# Reshaping a minibinder against an Archaeoglobus acylphosphatase

The target was an acylphosphatase from Archaeoglobus sp., an enzyme that hydrolyses acyl phosphates. The site spanned part of its β-sheet, a neighbouring loop and its helical C-terminal stretch.

Target sequence: MKKRILIGKVHDVGYRPYLLGLAESLEIERFFAENTFADGKQAVEILVDDEEDKVQLFIDIIKIKTPENAEVEQIAVEDYDGNVMKTESYYRYLQQCSWQRYSNLRRKYA

Starting binder, with 63 residues and three helices: SEEETFKEAIKILERELGFPFTPAQIKFPKDVFAEIAKDARELGVSMKDTKEYFIDHIKDMYN

Predicted complex (target, then binder):
Amino acid sequence: MKKRILIGKVHDVGYRPYLLGLAESLEIERFFAENTFADGKQAVEILVDDEEDKVQLFIDIIKIKTPENAEVEQIAVEDYDGNVMKTESYYRYLQQCSWQRYSNLRRKYA
Amino acid sequence: SEEETFKEAIKILERELGFPFTPAQIKFPKDVFAEIAKDARELGVSMKDTKEYFIDHIKDMYN
């Protein structure tokens, strides 16, 4: 089951680490989240791909539990037809974007 | 140019992965490419090799 979830009007309050932590606790194999904009306001786009029961539980939890101080105006859920990266790869992306020294190019060509 | 190389790489990735990147999804490979291109400049790696490395790196995240 692949879902695209849009969470509208969020403050910059650690939403992506919260979402990743939830995905990992539910053992979701394929997960992506990124900040975007809806109507000129900050939003978060989430892609999830796992078994129906895990994906539905993820959706149910995000509708009732949010990061401290988050203001969530709406949550839209729709089917997604593309691919979703591995949760493990997304975790490494979050670390490596903050830490430039993790590029593997130097190891290959140095 | 690096921007032209990135745009070419994205077209190849979308074709080989079989789906288009959304505007939110493109931010991830854009940041990764900027990091790889910086290292490639310091090491004297050609733009062709930089593009190939970037494409393989992104594909591995979807395997």

Nothing was measured: every structure and outcome here came from computational prediction. Each candidate was built on the best design so far, called the baseline, and compared with it.

## Helix 2 and its flanking loops

The first candidate changed the binder's Thr22 to Ile and Asp39 to Glu. Thr22, in a loop, had hydrogen-bonded to target Glu45, and Asp39, in helix 2, had formed a salt bridge with target Arg106. The predicted grip tightened greatly, and this became the baseline. Ile22 lay against target Leu47, while Glu39 kept the salt bridge. A hydrophobic contact and a longer reach may both have helped.

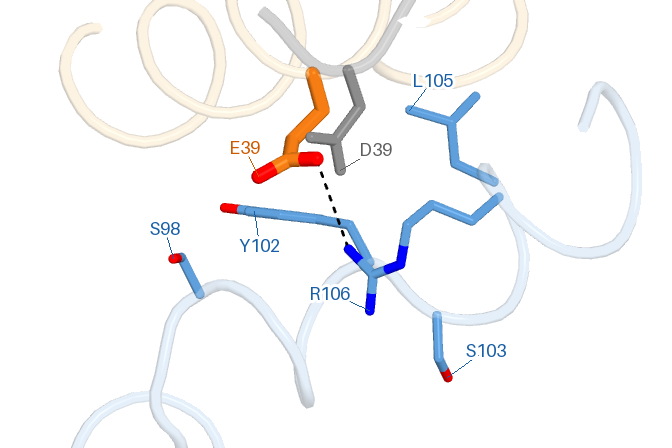
Asp39 to Glu near target Leu105 and Arg106, with the old side chain gray, the new one orange and target residues blue. Dashes in these pictures mark polar contacts in a single prediction; the description keeps to bonds found in a majority of the models.

Ile22 had rested on target Leu47, while Met47 in binder helix 3 had no lasting contact. With Ile22 to Ala and Met47 to Glu present, the modelled hold loosened sharply. Neither new residue engaged the target, and binder Gln25 came away from target Phe32 and Leu47. Alanine was probably too small to cover the sheet, though the added charge could also have hurt.

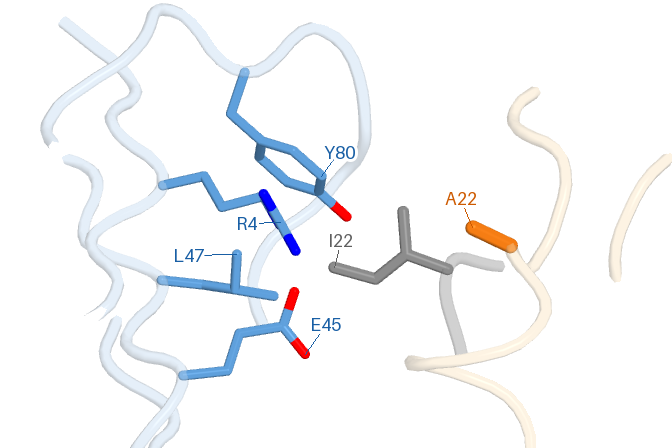
Ile22 to Ala near target Glu45 and Leu47.

Val45, in the loop after helix 2, had touched target Tyr109. When Val45 to Ile was introduced alone, predicted binding weakened. Isoleucine also reached target Leu105 and Ala110, but the binder's distant Ile22 and Gln25 lost contacts. Extra bulk at one end may have tilted the other away.

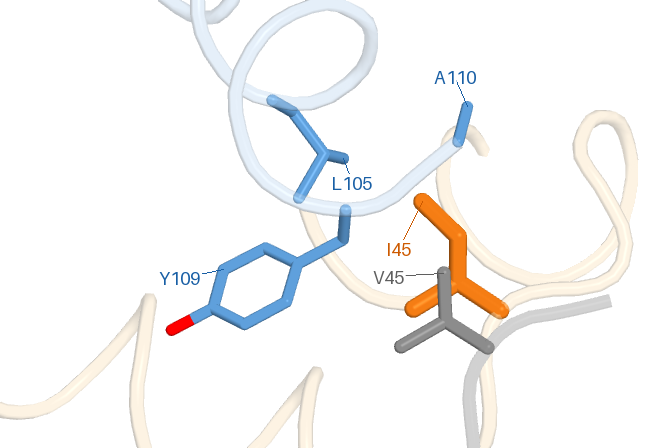
Val45 to Ile near target Leu105, Tyr109 and Ala110.

## Across the binder's face

Another candidate combined Phe19 to Ile, Gln25 to Tyr and Leu43 to His. Phe19 had covered target Gly82 and Asn83, Gln25 had hydrogen-bonded to target Tyr80 and the Asn83 backbone, and Leu43 had lain against target Leu105, Arg106 and Ala110. What followed was far looser predicted binding, with no reliable placement of the binder. Tyrosine may have crowded the sheet, or polar histidine may have suited a leucine neighbour poorly.

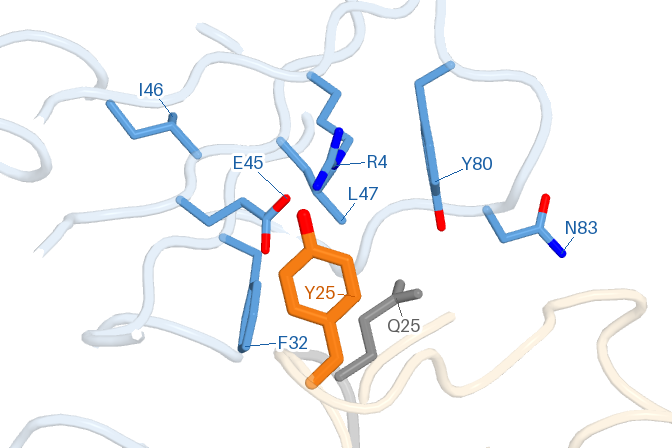
Gln25 to Tyr near target Phe32, Leu47, Tyr80 and Asn83.

The binder was altered by Pro20 to Trp, Phe28 to Tyr and Ile36 to Val. Pro20 had no regular partner, Phe28 had nestled among target Phe32, Met85 and Tyr93, and Ile36 had met target Tyr102. Its predicted grip became much weaker, and its position uncertain. Burying a hydroxyl in a hydrophobic pocket was one possible cost among several.

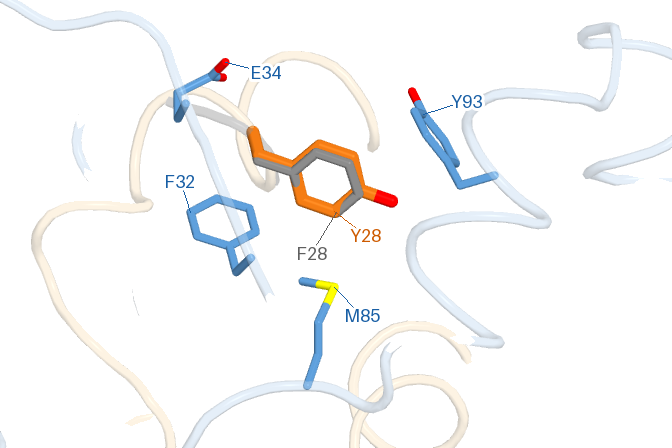
Phe28 to Tyr, overlaid on the baseline pose, near target Phe32, Met85 and Tyr93.

Pro20 to Lys, at that unpartnered loop position, came with His57 to Lys, where the helix 3 histidine had leaned on target Tyr102. With both present, the computed hold slackened greatly. Neither lysine settled on the target, and binder Ile36 also left Tyr102. A flexible, positive chain was probably a poor substitute for a ring so near target Arg101.

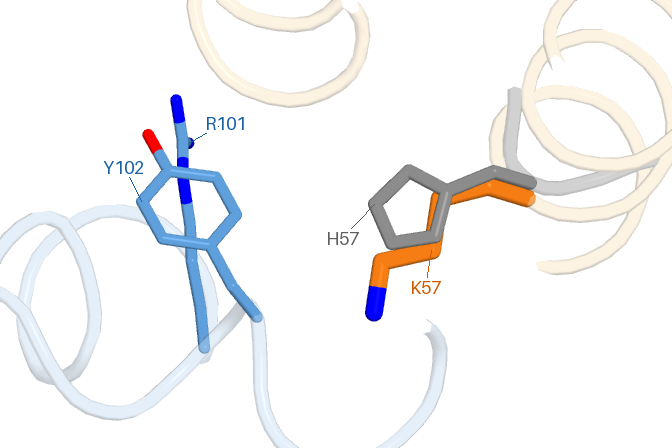
His57 to Lys near target Arg101 and Tyr102.

Phe19 to Leu and Val45 to Lys changed loop residues that had touched target Gly82 and Asn83 at one end of the site and Tyr109 at the other. Binding was predicted to weaken severely, and no dependable arrangement emerged. Lysine may have fitted the nonpolar patch badly, although the lost ring could have contributed.

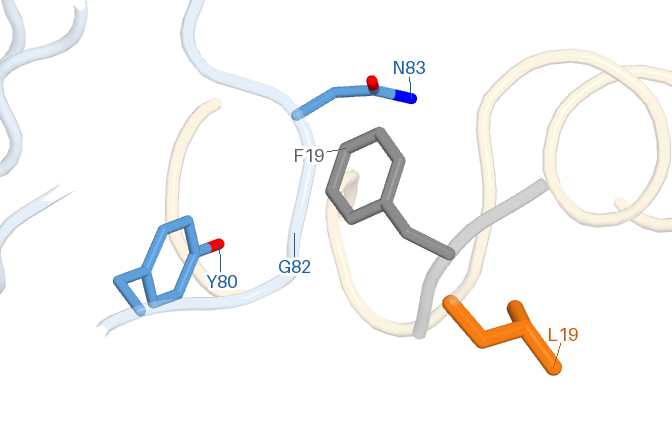
Phe19 to Leu near target Tyr80, Gly82 and Asn83.

Next came Leu43 to Phe, Tyr53 to His and Tyr62 to Thr. Leu43 and Tyr53 had shared target Leu105, Tyr53 had hydrogen-bonded to target Asn104, and Tyr62 had covered target Asn83, Val84 and Met85. The prediction showed much looser binding, without a trustworthy pose. Shrinking both tyrosines plausibly removed packing surface, but no single change could be blamed.

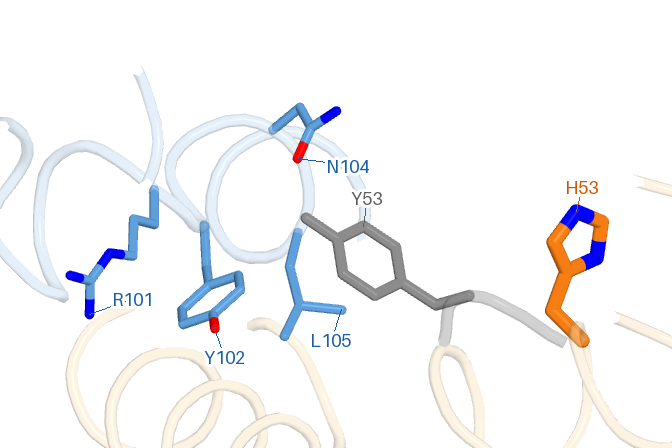
Tyr53 to His, overlaid on the baseline pose, near target Tyr102, Asn104 and Leu105.

## Around the target's helical tyrosines

The binder then received Asp31 to Glu, Val45 to Ile and His57 to Tyr. Asp31 had sat near the like-charged target Glu34, Val45 on target Tyr109 and His57 on target Tyr102. Its modelled grip tightened, and all three changes entered the baseline. Tyr57 spanned target Tyr93 and Tyr102, Ile45 added target Leu105, and Glu31 stayed near Glu34, while binder Glu39 lost its salt bridge. Since Ile45 alone had been unfavourable, the larger ring was a plausible contributor, though untested by itself.

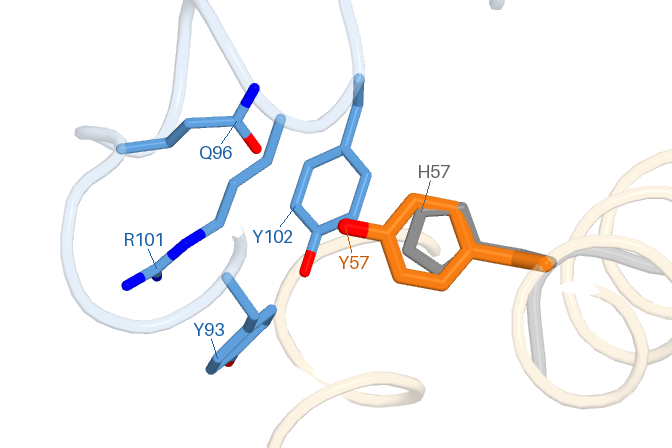
His57 to Tyr near target Tyr93 and Tyr102.

Glu35, in helix 2, had formed a salt bridge with target Arg101 and hydrogen bonds with target Tyr93 and Tyr102. With Glu35 to Gly in place, the predicted hold loosened. Glycine only grazed Tyr102, and a new hydrogen bond from binder Tyr57 to the Arg101 backbone apparently could not replace the carboxylate's interactions.

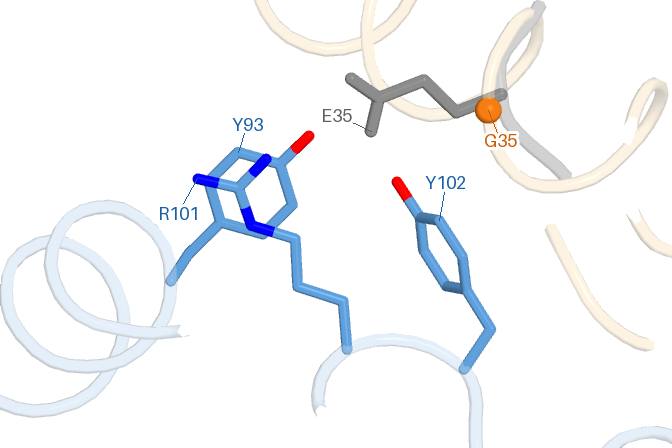
Glu35 to Gly near target Tyr93, Arg101 and Tyr102.

Glu35 to Asp shortened that same side chain, alongside Asp49 to Phe and Tyr62 to Phe. Asp49 had touched target Tyr109, and Tyr62 target Asn83 through Met85. Once these were introduced, predicted binding fell steeply and the binder could not be placed with confidence. Aspartate may have fallen short of its partners, but either phenylalanine could also have been responsible.

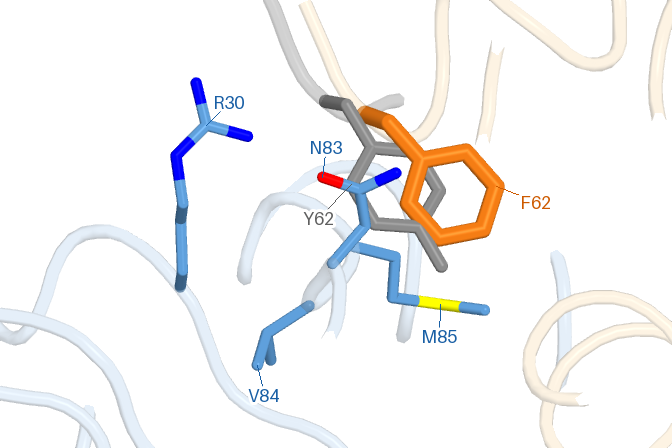
Tyr62 to Phe near target Arg30, Asn83, Val84 and Met85.

Ala9 to Gly changed a helix 1 residue with no persistent target contact. The result was far looser computed binding and no convincing complex. Contacts did not explain this; glycine favours helices poorly and may have destabilized the binder's fold.

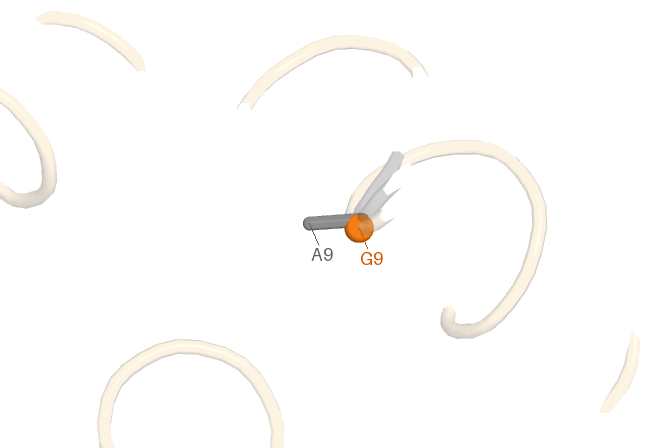
Ala9 to Gly, overlaid on the baseline pose, with no target residue close enough to draw.

The binder was altered by Glu35 to Ile and Tyr57 to Met, both at residues that had engaged target Tyr93 and Tyr102. Its predicted grip loosened greatly. Ile35 still touched Tyr102 but could not hydrogen-bond or pair with target Arg101, and Met57 found no stable partner. Hydrophobicity alone seemed insufficient here.

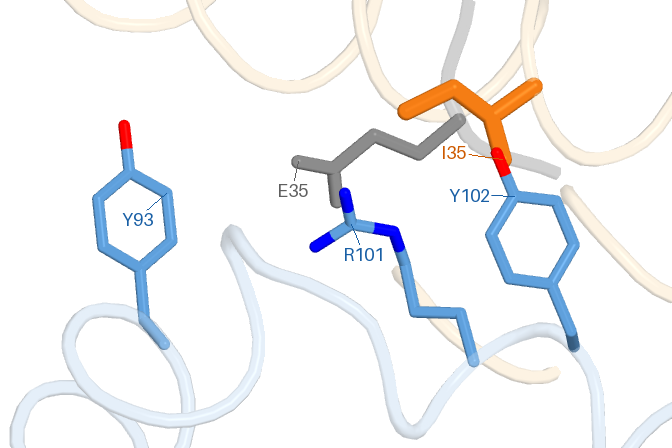
Glu35 to Ile near target Tyr93, Arg101 and Tyr102.

Glu39 to Asp restored the starting residue where glutamate had by then come to rest on target Leu105. With only this change present, the modelled hold became much weaker and the pose unreliable. Because the charge was unchanged, glutamate's extra methylene probably mattered, for packing or for helix stability.

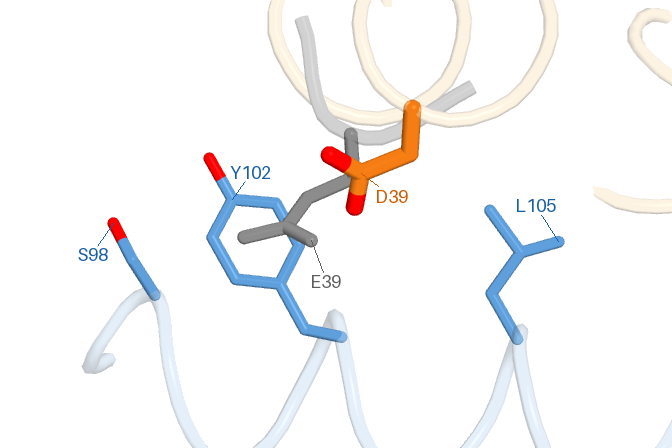
Glu39 to Asp near target Tyr102 and Leu105.

## From the target's C-terminus to its sheet

Ile45 had lain on target Leu105 and Tyr109. When Ile45 to Arg was introduced, predicted binding weakened sharply. Arginine merely brushed target Ala110, and binder Phe28 left target Phe32 and Met85. As with the earlier lysine, a long, charged chain seemed ill suited to this patch.

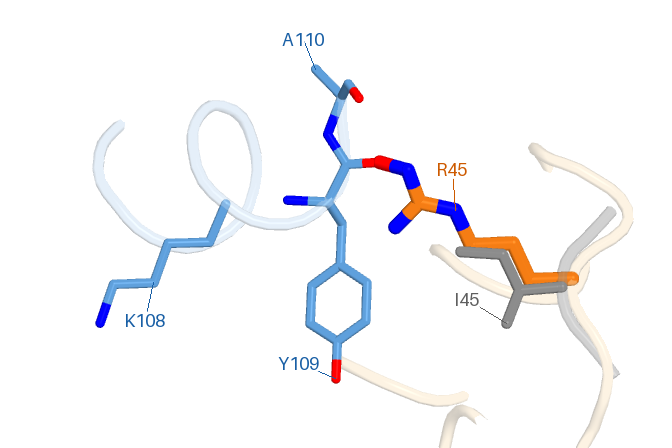
Ile45 to Arg near target Lys108, Tyr109 and Ala110, with the old binder overlaid on the new pose.

Phe19 to Leu and Phe28 to Val removed rings that had met, respectively, target Gly82 and Asn83 and the pocket of target Phe32, Met85 and Tyr93. The model gave far looser binding. Both replacements kept those neighbours, so the contacts explained little, but smaller side chains probably filled the space less completely.

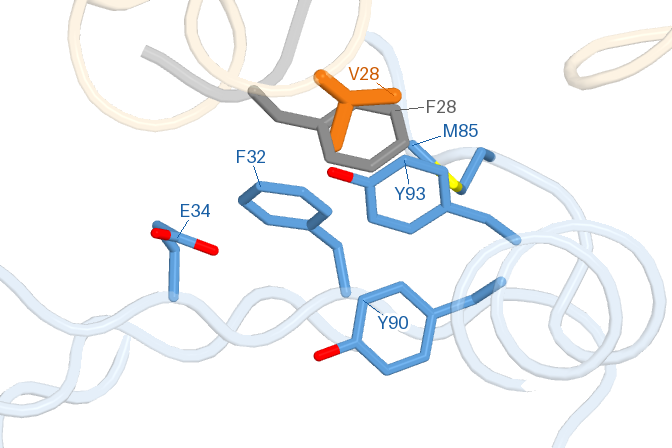
Phe28 to Val near target Phe32, Met85 and Tyr93.

The binder was altered by Pro29 to Ala, at a helix 2 position with no consistent target contact. Its predicted grip tightened, and the change joined the baseline. Alanine made no contact either, and binder Glu35 lost its hydrogen bond to target Tyr93. The benefit may have been internal: proline lacks the backbone NH that helices use for hydrogen bonding.

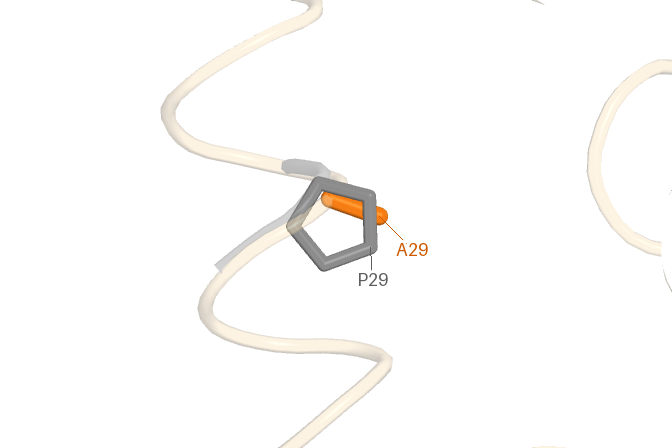
Pro29 to Ala, with no target residue close enough to draw.

Phe19 to Leu was then combined with Val32 to Ile and Tyr53 to Arg. Phe19 had touched target Gly82 and Asn83, Val32 target Tyr93 and Tyr102, and Tyr53 target Tyr102, Asn104, Leu105 and Tyr109. With these present, the expected hold loosened greatly. Leu19 kept its neighbours, but Arg53 engaged nothing steadily, and the binder's Ile32, Glu35 and Ile36 all left Tyr102. Losing the broad ring at position 53 likely contributed.

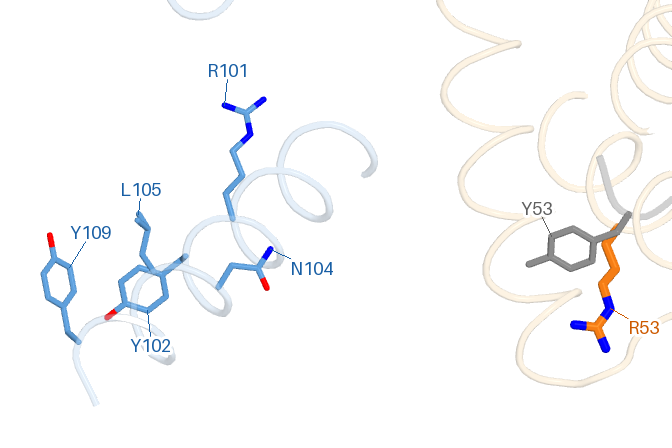
Tyr53 to Arg near target Tyr102, Asn104, Leu105 and Tyr109.

Pro20 to Glu, Ala24 to Glu and Gln25 to Glu brought acids to the sheet. Pro20 had skimmed target Tyr80, Ala24 had touched target Glu34 and Glu45, and Gln25 had covered target Phe32 and Leu47. Predicted binding stayed about the same, and the baseline was kept. Glu24 gained a salt bridge with target Arg4 and a hydrogen bond with target Thr36, but sat near the like-charged target Glu45. Glu25 kept its hydrogen bond to target Tyr80 but lost that to the Asn83 backbone. Gains and costs may have cancelled.

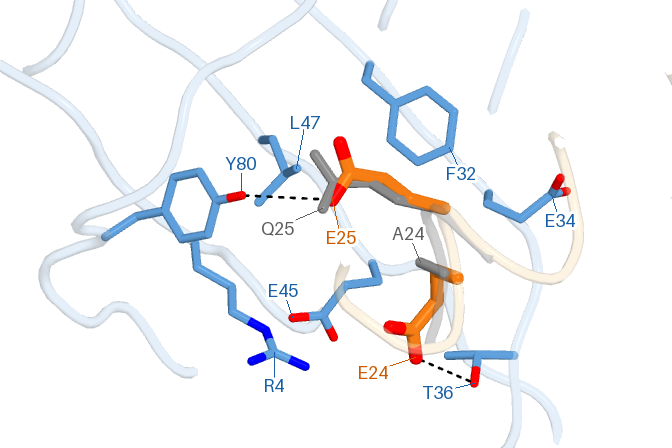
Ala24 to Glu and Gln25 to Glu near target Arg4, Thr36, Glu45 and Tyr80.

## The whole interface

The best design carried Thr22 to Ile, Pro29 to Ala, Asp31 to Glu, Asp39 to Glu, Val45 to Ile and His57 to Tyr. It was predicted to bind far better than the starting binder, with a confidently modelled interface.

Final sequence: SEEETFKEAIKILERELGFPFIPAQIKFAKEVFAEIAKEARELGISMKDTKEYFIDYIKDMYN

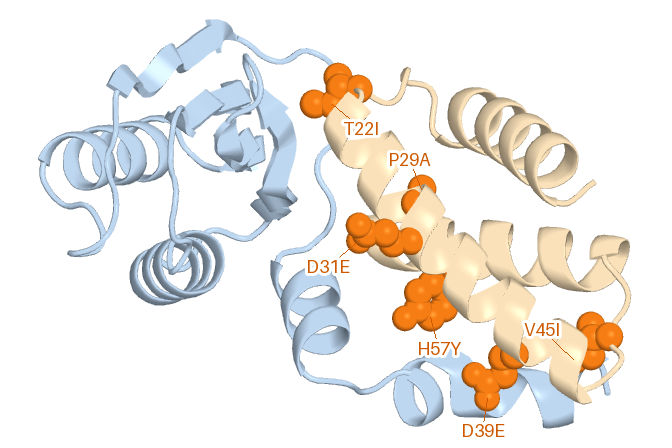
The final complex, with the target pale blue, the binder pale orange and side chains that differ from the start as orange spheres.

The predictions favoured broad hydrophobic coverage. On the sheet side, that meant binder Ile22 over target Leu47, Phe28 among target Phe32, Met85 and Tyr93, and the rings of Phe19 and Tyr62 on the target loop around Asn83. Along the target's helical end, it meant binder Tyr53 and Tyr57 around Tyr102, supported by Val32 and Ile36, with Leu43 and a branched nonpolar residue at 45 beside target Leu105. Many of these preferences rested on combined changes and remained tentative.

Single changes supported glutamate at binder position 35, facing target Arg101, glutamate over aspartate at 39, and helix-friendly alanine at 9 and 29. The predictions argued against shrinking the interface rings, putting glycine in helices, or placing lysine or arginine at binder positions 45, 53 and 57. They favoured added contacts only when the rest of the interface stayed well seated.